Review of a minibinder against a bacterial nucleotidyltransferase domain protein

The target is a bacterial polymerase beta nucleotidyltransferase domain-containing protein.

Target sequence: MTEIIPLKHYHFLGELVSLPFVEAVYLFGSRARGDHRERSDIDLAVFCPSASAQDWLQVLAIVEQADTLLTIDCVRLDAEPENSPLRAAIERDKKVLYER

Starting binder: SEEELREAVERILERMLEAMIRRFERFKEEHGEDPEDHERYLERLLEHYGRQRRRFERYLERELNQ

Co-folded model of the target and the binder:
């Protein structure tokens, strides 16, 4: 439990899950695995199969305006090819932050 | 229209760059005056911006080719 980022303290997560097209948000990468450093990125995978590219721009706007000095790497999970190494790595490591 | 979409994409990418510049200035205010630390953080921001931009361009290309 102590290895999971206290993301509930970041307002951007609340903004993301309020978007009607966002169906799930997962943490992946070093913070999900627990081997991160203090300045490690926050790696998010967002599942939003009904979103347009323009809708995805709203996600990017939220994370780029987030009140943190950490960079937030945002992957659109449903847009990654099913056989991509990135999608496989996300599925292996993911922790649920939000599911509708 | 495709032209309106391209214009919207360009505005968002520009705002992302502006947000990155503001984040860099905040970092300098909060983390002392070590120029090498400032440069390392800026490089991280630029790599992040480039990665996010390239990823978005792939998502957009996939949508237009559907």
């Amino acid at each position: 439990m102590t290895e999971i980022i206290p993301l509930k303290h970041y307002h951007f997560l609340g903004e993301l899950v309020s978007l009607p097209f966002v169906e799930a948000v997962y943490l992946f990468g070093s913070r999900a695995r627990g081997d991160h450093r203090e300045r490690s990125d926050i790696d998010l995978a967002v599942f939003c199969p009904s979103a347009s590219a323009q809708d995805w721009l709203q996600v990017l706007a939220i994370v780029e305006q987030a009140d943190t000095l950490l960079t937030i790497d945002c992957v659109r999970l449903d847009a990654e090819p099913e056989n991509s190494p990135l999608r496989a790595a996300i599925e292996r490591d993911k922790k649920v932050l939000y599911e509708r | 229209s495709e032209e309106e979409l391209r214009e919207a994409v360009e505005r968002i990418l520009e705002r992302m760059l502006e947000a990155m510049i503001r984040r860099f200035e905040r970092f300098k205010e909060e983390h002392g005056e070590d120029p090498e630390d400032h440069e390392r953080y800026l490089e991280r921001l630029l790599e992040h911006y480039g990665r996010q931009r390239r990823r978005f361009e792939r998502y957009l290309e996939r949508e237009l080719n559907q």

Every structure and effect on binding described here is predicted by computation, not measured.

The first mutant puts M to I at position 16 on the binder: predicted binding is up against the starting design. In the first helix, methionine rested on target E64, while isoleucine touches L60 and A61 as well. The compact, branched side chain probably fits this nonpolar stretch of target helix better. The change is carried forward as the running best.

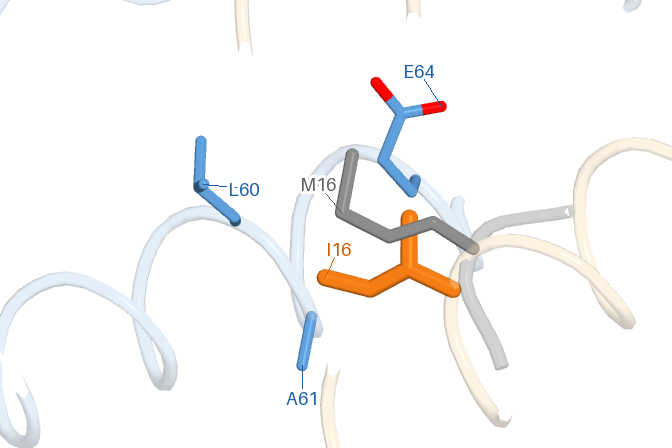
M to I at position 16 beside target L60, A61 and E64, with the old side chain gray, the new one orange and target residues blue. In every panel, a dashed line is a polar contact in that particular model; the text goes by what most predictions agree on, which may be fewer bonds.

Y to W at position 59 is likely a large setback. In the second helix, tyrosine lay against target W56, R76 and A79 and hydrogen bonded to the R76 backbone. Tryptophan lies on A53, W56 and L57 instead, and binder I16 loses target L60. The larger ring may be hard to accommodate among these binder neighbors, and the mutant is set aside.

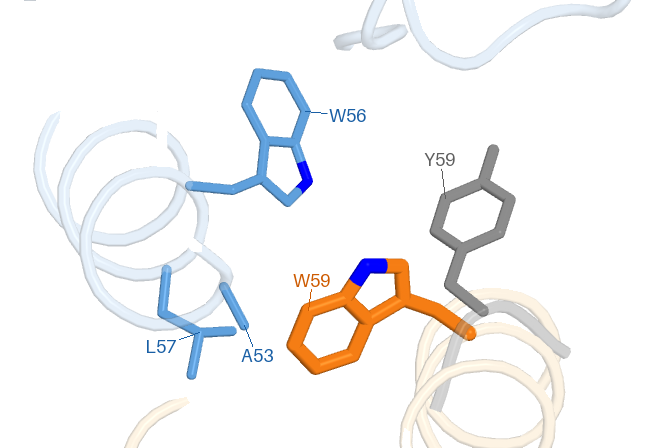
Y to W at position 59 near target A53, W56 and L57, with the old binder laid onto the new pose.

Together, A to M at position 19, Y to E at position 41 and E to S at position 63 may render the binder far less potent than the running best in predicted binding. The original residues touched target Q65, the L69 backbone, and S52 and A53, respectively. The mutant cannot be placed reliably on the target, so its contacts offer no explanation and no single change can be blamed.

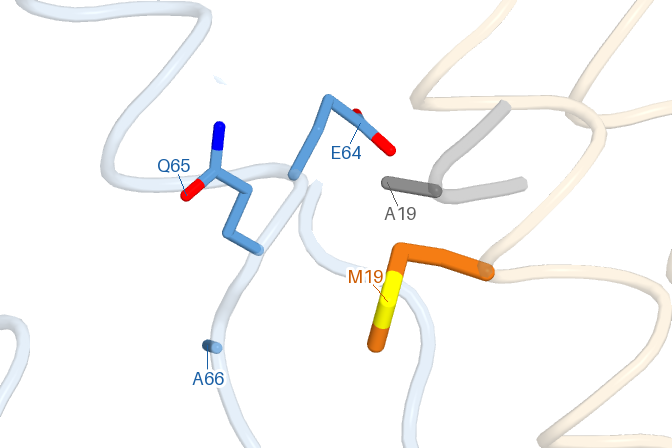
A to M at position 19, with target E64, Q65 and A66.

The variant with R to I at position 15 is predicted to lose affinity. This first-helix arginine only grazed target Q65, and isoleucine settles against it. Along the same helix, I12 gains target L60, but L5, V9 and I16 lose Q54, L57 and L60, respectively. The closer local contact may come at the cost of how the whole helix sits, and R15 stays.

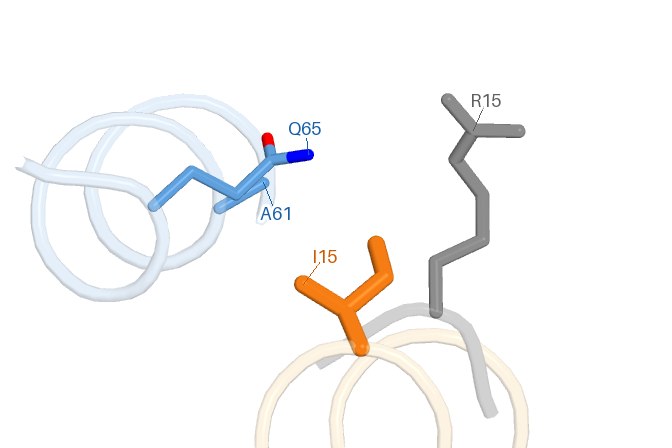
R to I at position 15, with target A61 and Q65.

It seems that H to I at position 48, R to W at position 55 and R to D at position 62, placed together in the running best, are unfavorable to predicted binding. These second-helix changes remove a hydrogen bond to target E64, a salt bridge to D73 and bonds to the C74 and A79 backbone. The binder shifts, with W55 lying on target A53, W56, R76 and A79. The added packing apparently fails to replace the polar pairing, though the changes cannot be judged separately.

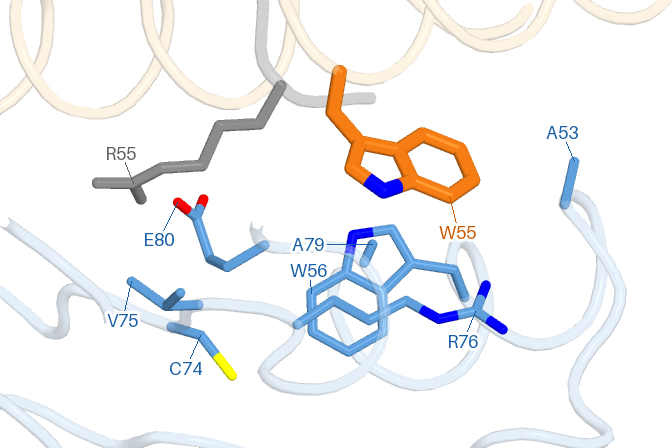
R to W at position 55, with target residues including A53, W56, R76 and A79.

R to K at position 55, F to L at position 56 and Y to W at position 59 on the binder: computed binding is up against the running best. K55 keeps the salt bridge to target D73 and the bond to the C74 backbone. Binder F56 had covered target A53 and L57, whereas L56 touches L60, and W59 covers A53, W56 and L57. Since the same tryptophan fared badly alone, its benefit here, if any, depends on its companions. The smaller leucine plausibly makes room for it, although lysine may also contribute. All three changes are carried forward.

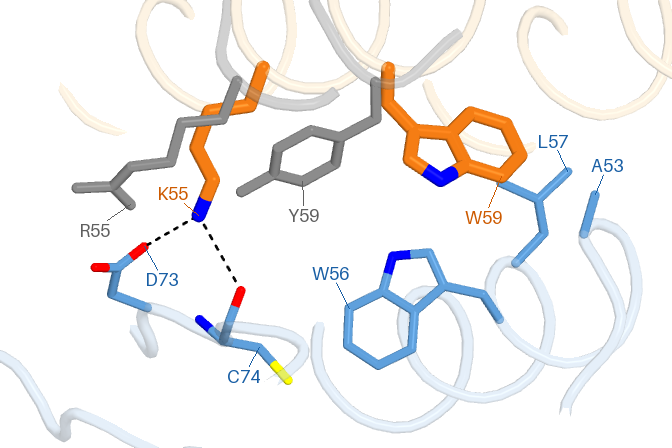
Y to W at position 59 and R to K at position 55 near target A53, W56, L57, D73 and C74, with the old binder laid onto the new pose.

Combining H to Y at position 31, H to N at position 48 and W to S at position 59 is likely a setback. Y31, in the binder's loop, gains a hold on target L69, and N48 trades the hydrogen bond to target E64 for one to the I72 backbone. S59 makes no lasting contact. Uncovering the nonpolar patch beneath the tryptophan is a plausible cost, but this mutant does not isolate it.

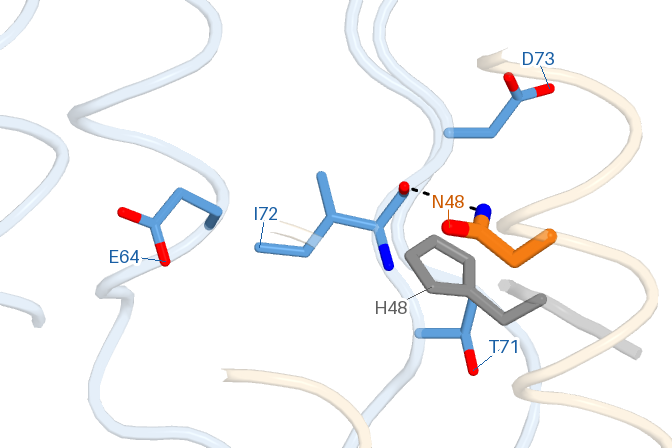
H to N at position 48, with target E64, T71, I72 and D73.

E to R at position 39 may leave the binder about as potent as the running best in modelled binding. Neither side chain at this second-helix position engages the target steadily, which probably explains why reversing the charge matters little. The change is not kept.

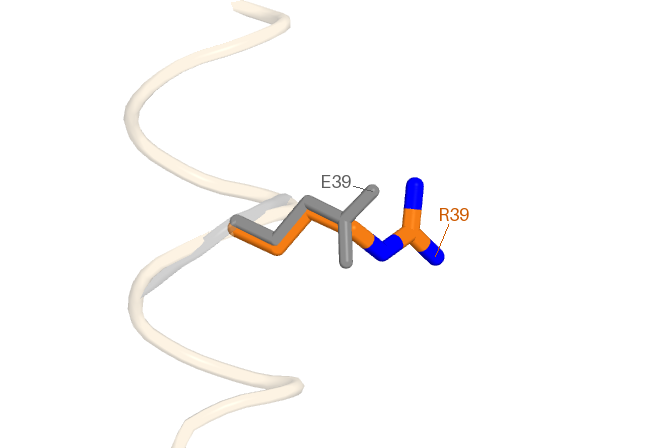
E to R at position 39, with no target residue near enough to draw.

The variant with R to K at position 51 is expected to keep roughly the affinity of the running best. From the second helix, arginine paired with target D41, and lysine pairs with D73. With both acids in reach, either positive side chain appears to find a partner. R51 stays.

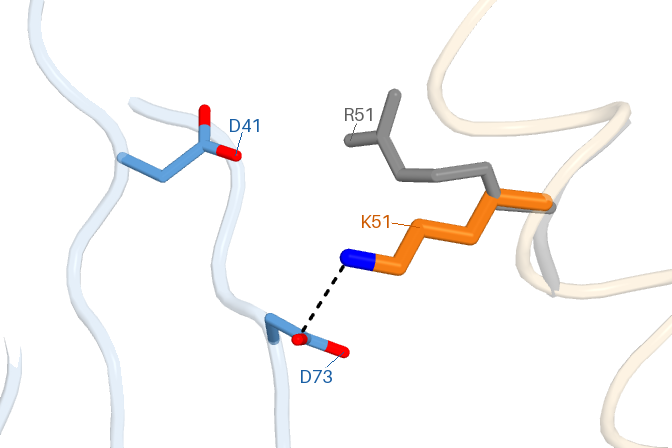
R to K at position 51, with target D41 and D73.

It seems that I to L at position 12, placed in the running best, is favorable to predicted binding. This first-helix side chain moves from target L57 to L60 and A61, while binder L56 loses its contact with L60. Leucine is the same size but branches farther from the backbone, so the gain probably comes from shape. The change is carried forward.

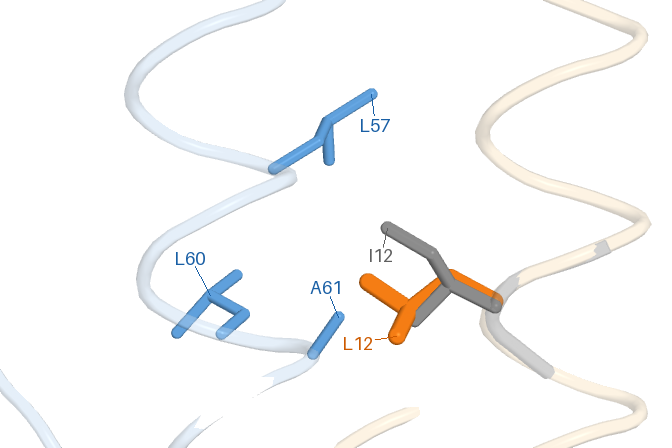
I to L at position 12, with target L57, L60 and A61.

R to K at position 23, E to R at position 29 and H to D at position 38 on the binder: predicted binding is about flat against the running best. K23, in the first helix, keeps hydrogen bonds to the backbone of target A66 and T68, but gives up the E64 backbone and L69. Positions 29 and 38 have no stable target contact before or after. None of the changes is kept.

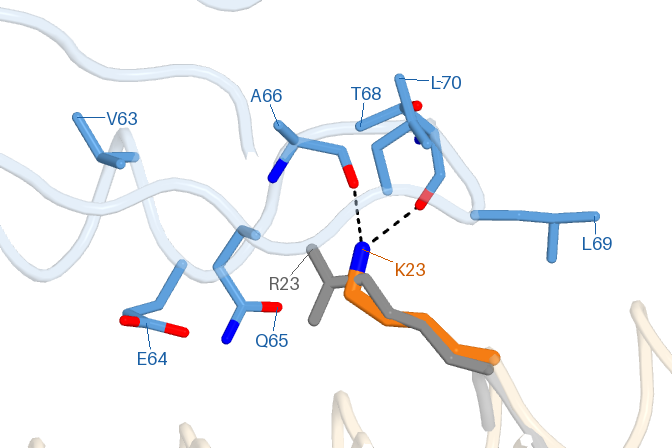
R to K at position 23 in the combined mutant, with target V63 through L70.

R to K at position 23 alone is likely a wash. Lysine again bonds to the backbone of target A66 and T68, suggesting that a positive hydrogen bond donor satisfies this loop without arginine's wider reach. The running best retains R23.

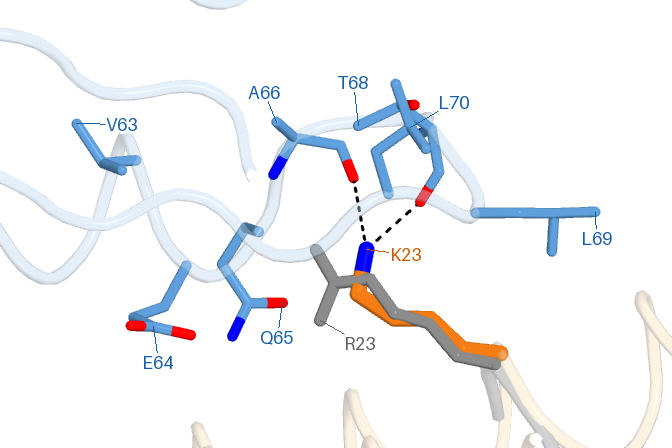
R to K at position 23 alone, with target V63 through L70.

I to L at position 16, Y to E at position 41 and L to D at position 45 may render the binder far less potent than the running best in computed binding. L16 still touches target E64, E41 exchanges target L69 for a salt bridge to R39, and D45 loses a faint contact with T71. Binder R23 also loses its bonds to the E64 and A66 backbone, and binder R44 comes close to the like-charged target R39. The new acids may disturb the grip on the target's loop, though the blame cannot be divided.

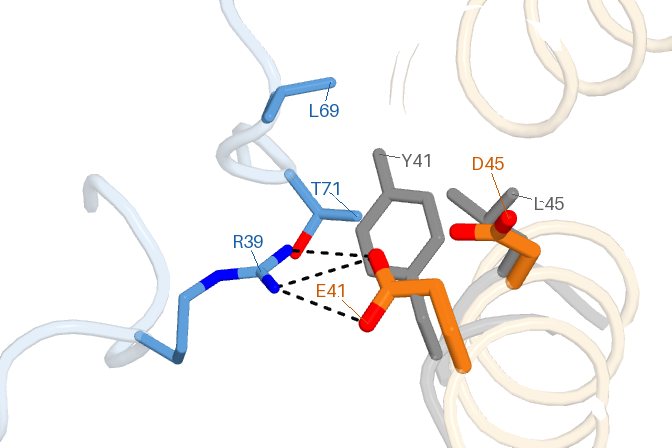
Y to E at position 41 and L to D at position 45, with target R39, L69 and T71.

The variant with E to A at position 2 is predicted to keep about the affinity of the running best. At the start of the first helix, neither residue has a regular target partner. Binder R44 gains a contact with target R39 to no evident benefit, and E2 stays.

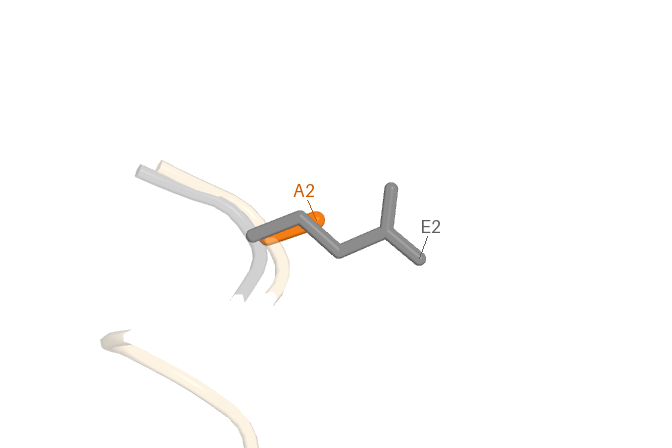
E to A at position 2, with no target residue near enough to draw.

It seems that E to L at position 4, A to P at position 8 and H to K at position 48, placed in the running best, are very unfavorable to modelled binding. Positions 4 and 8 only brush the target either way. K48 leaves target E64 and T71 for T68, L69 and L70, while binder F27 loses target R39 and L69. Proline may distort the first helix, or lysine may intrude on the loop contacts, and the two explanations cannot be separated.

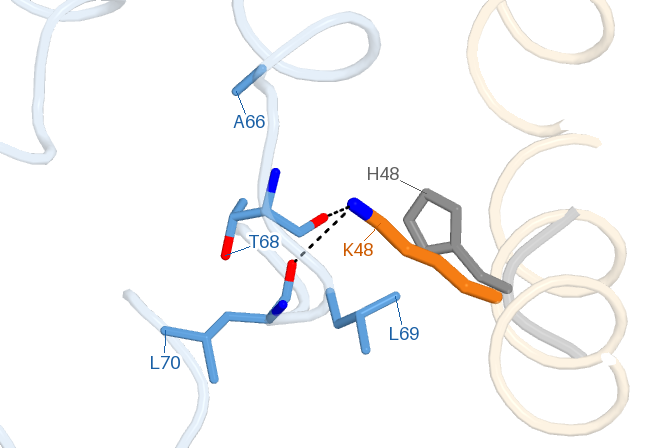
H to K at position 48 near target A66, T68, L69 and L70, with the old binder laid onto the new pose.

Y to I at position 41 on the binder: predicted binding is down against the running best. From the second helix, tyrosine both leaned on target L69 and hydrogen bonded to its backbone. Isoleucine does neither, and binder F27 and D37 lose target R39. This single change suggests that tyrosine's length and hydroxyl supply something a short nonpolar side chain cannot. Y41 stays.

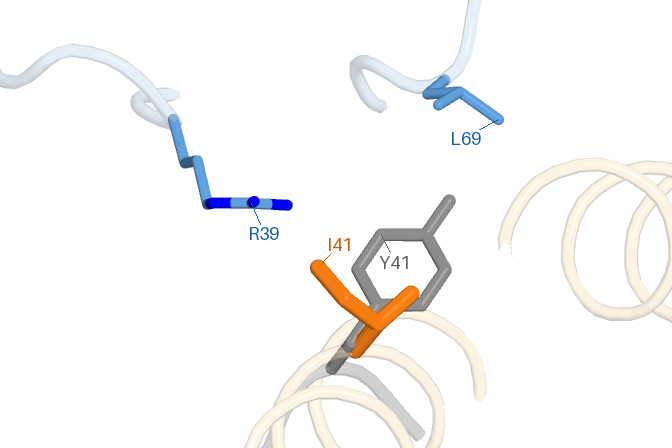
Y to I at position 41, with target R39 and L69.

The overall best carries I to L at position 12, M to I at position 16, R to K at position 55, F to L at position 56 and Y to W at position 59. Its predicted binding is far better than that of the starting design, and its interface is modelled with confidence.

Final binder: SEEELREAVERLLERILEAMIRRFERFKEEHGEDPEDHERYLERLLEHYGRQRRKLERWLERELNQ

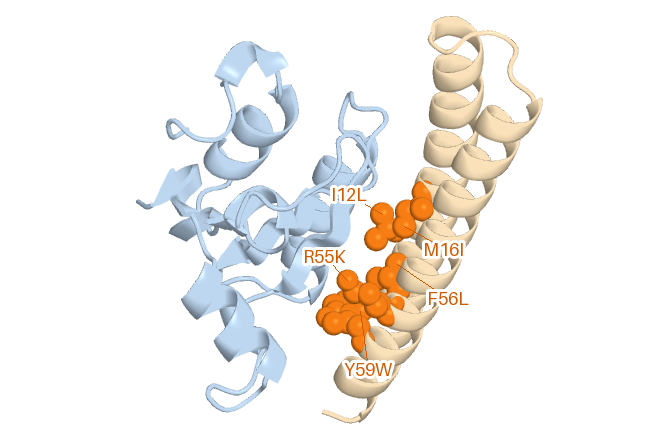
The final complex, with the target pale blue, the binder pale orange and side chains that differ from the start as orange spheres.

The predictions favor well-fitted nonpolar side chains along the target helix from A53 to E64: leucine at binder position 12, isoleucine at 16, and tryptophan at 59 when accompanied by K55 and L56. Around target L69, they favor tyrosine at binder position 41 and accept arginine or lysine at 23. Positive side chains at binder positions 44, 51 and 55 meet target D41 and D73. Binder H48 bonds to target E64, and every mutant replacing it fares worse, though always with other changes present. Binder R22, R26, F27, D37 and R44 make contacts but are untested.

The predictions disfavor isoleucine at 15 or 41 and tryptophan at 59 without its companions. With less certainty, since they appear only in combinations, they also argue against acids at 41 and 45, tryptophan at 55, serine at 59 and proline in the first helix. Changes away from the interface, at binder positions 2, 29, 38 and 39, bring no predicted gain.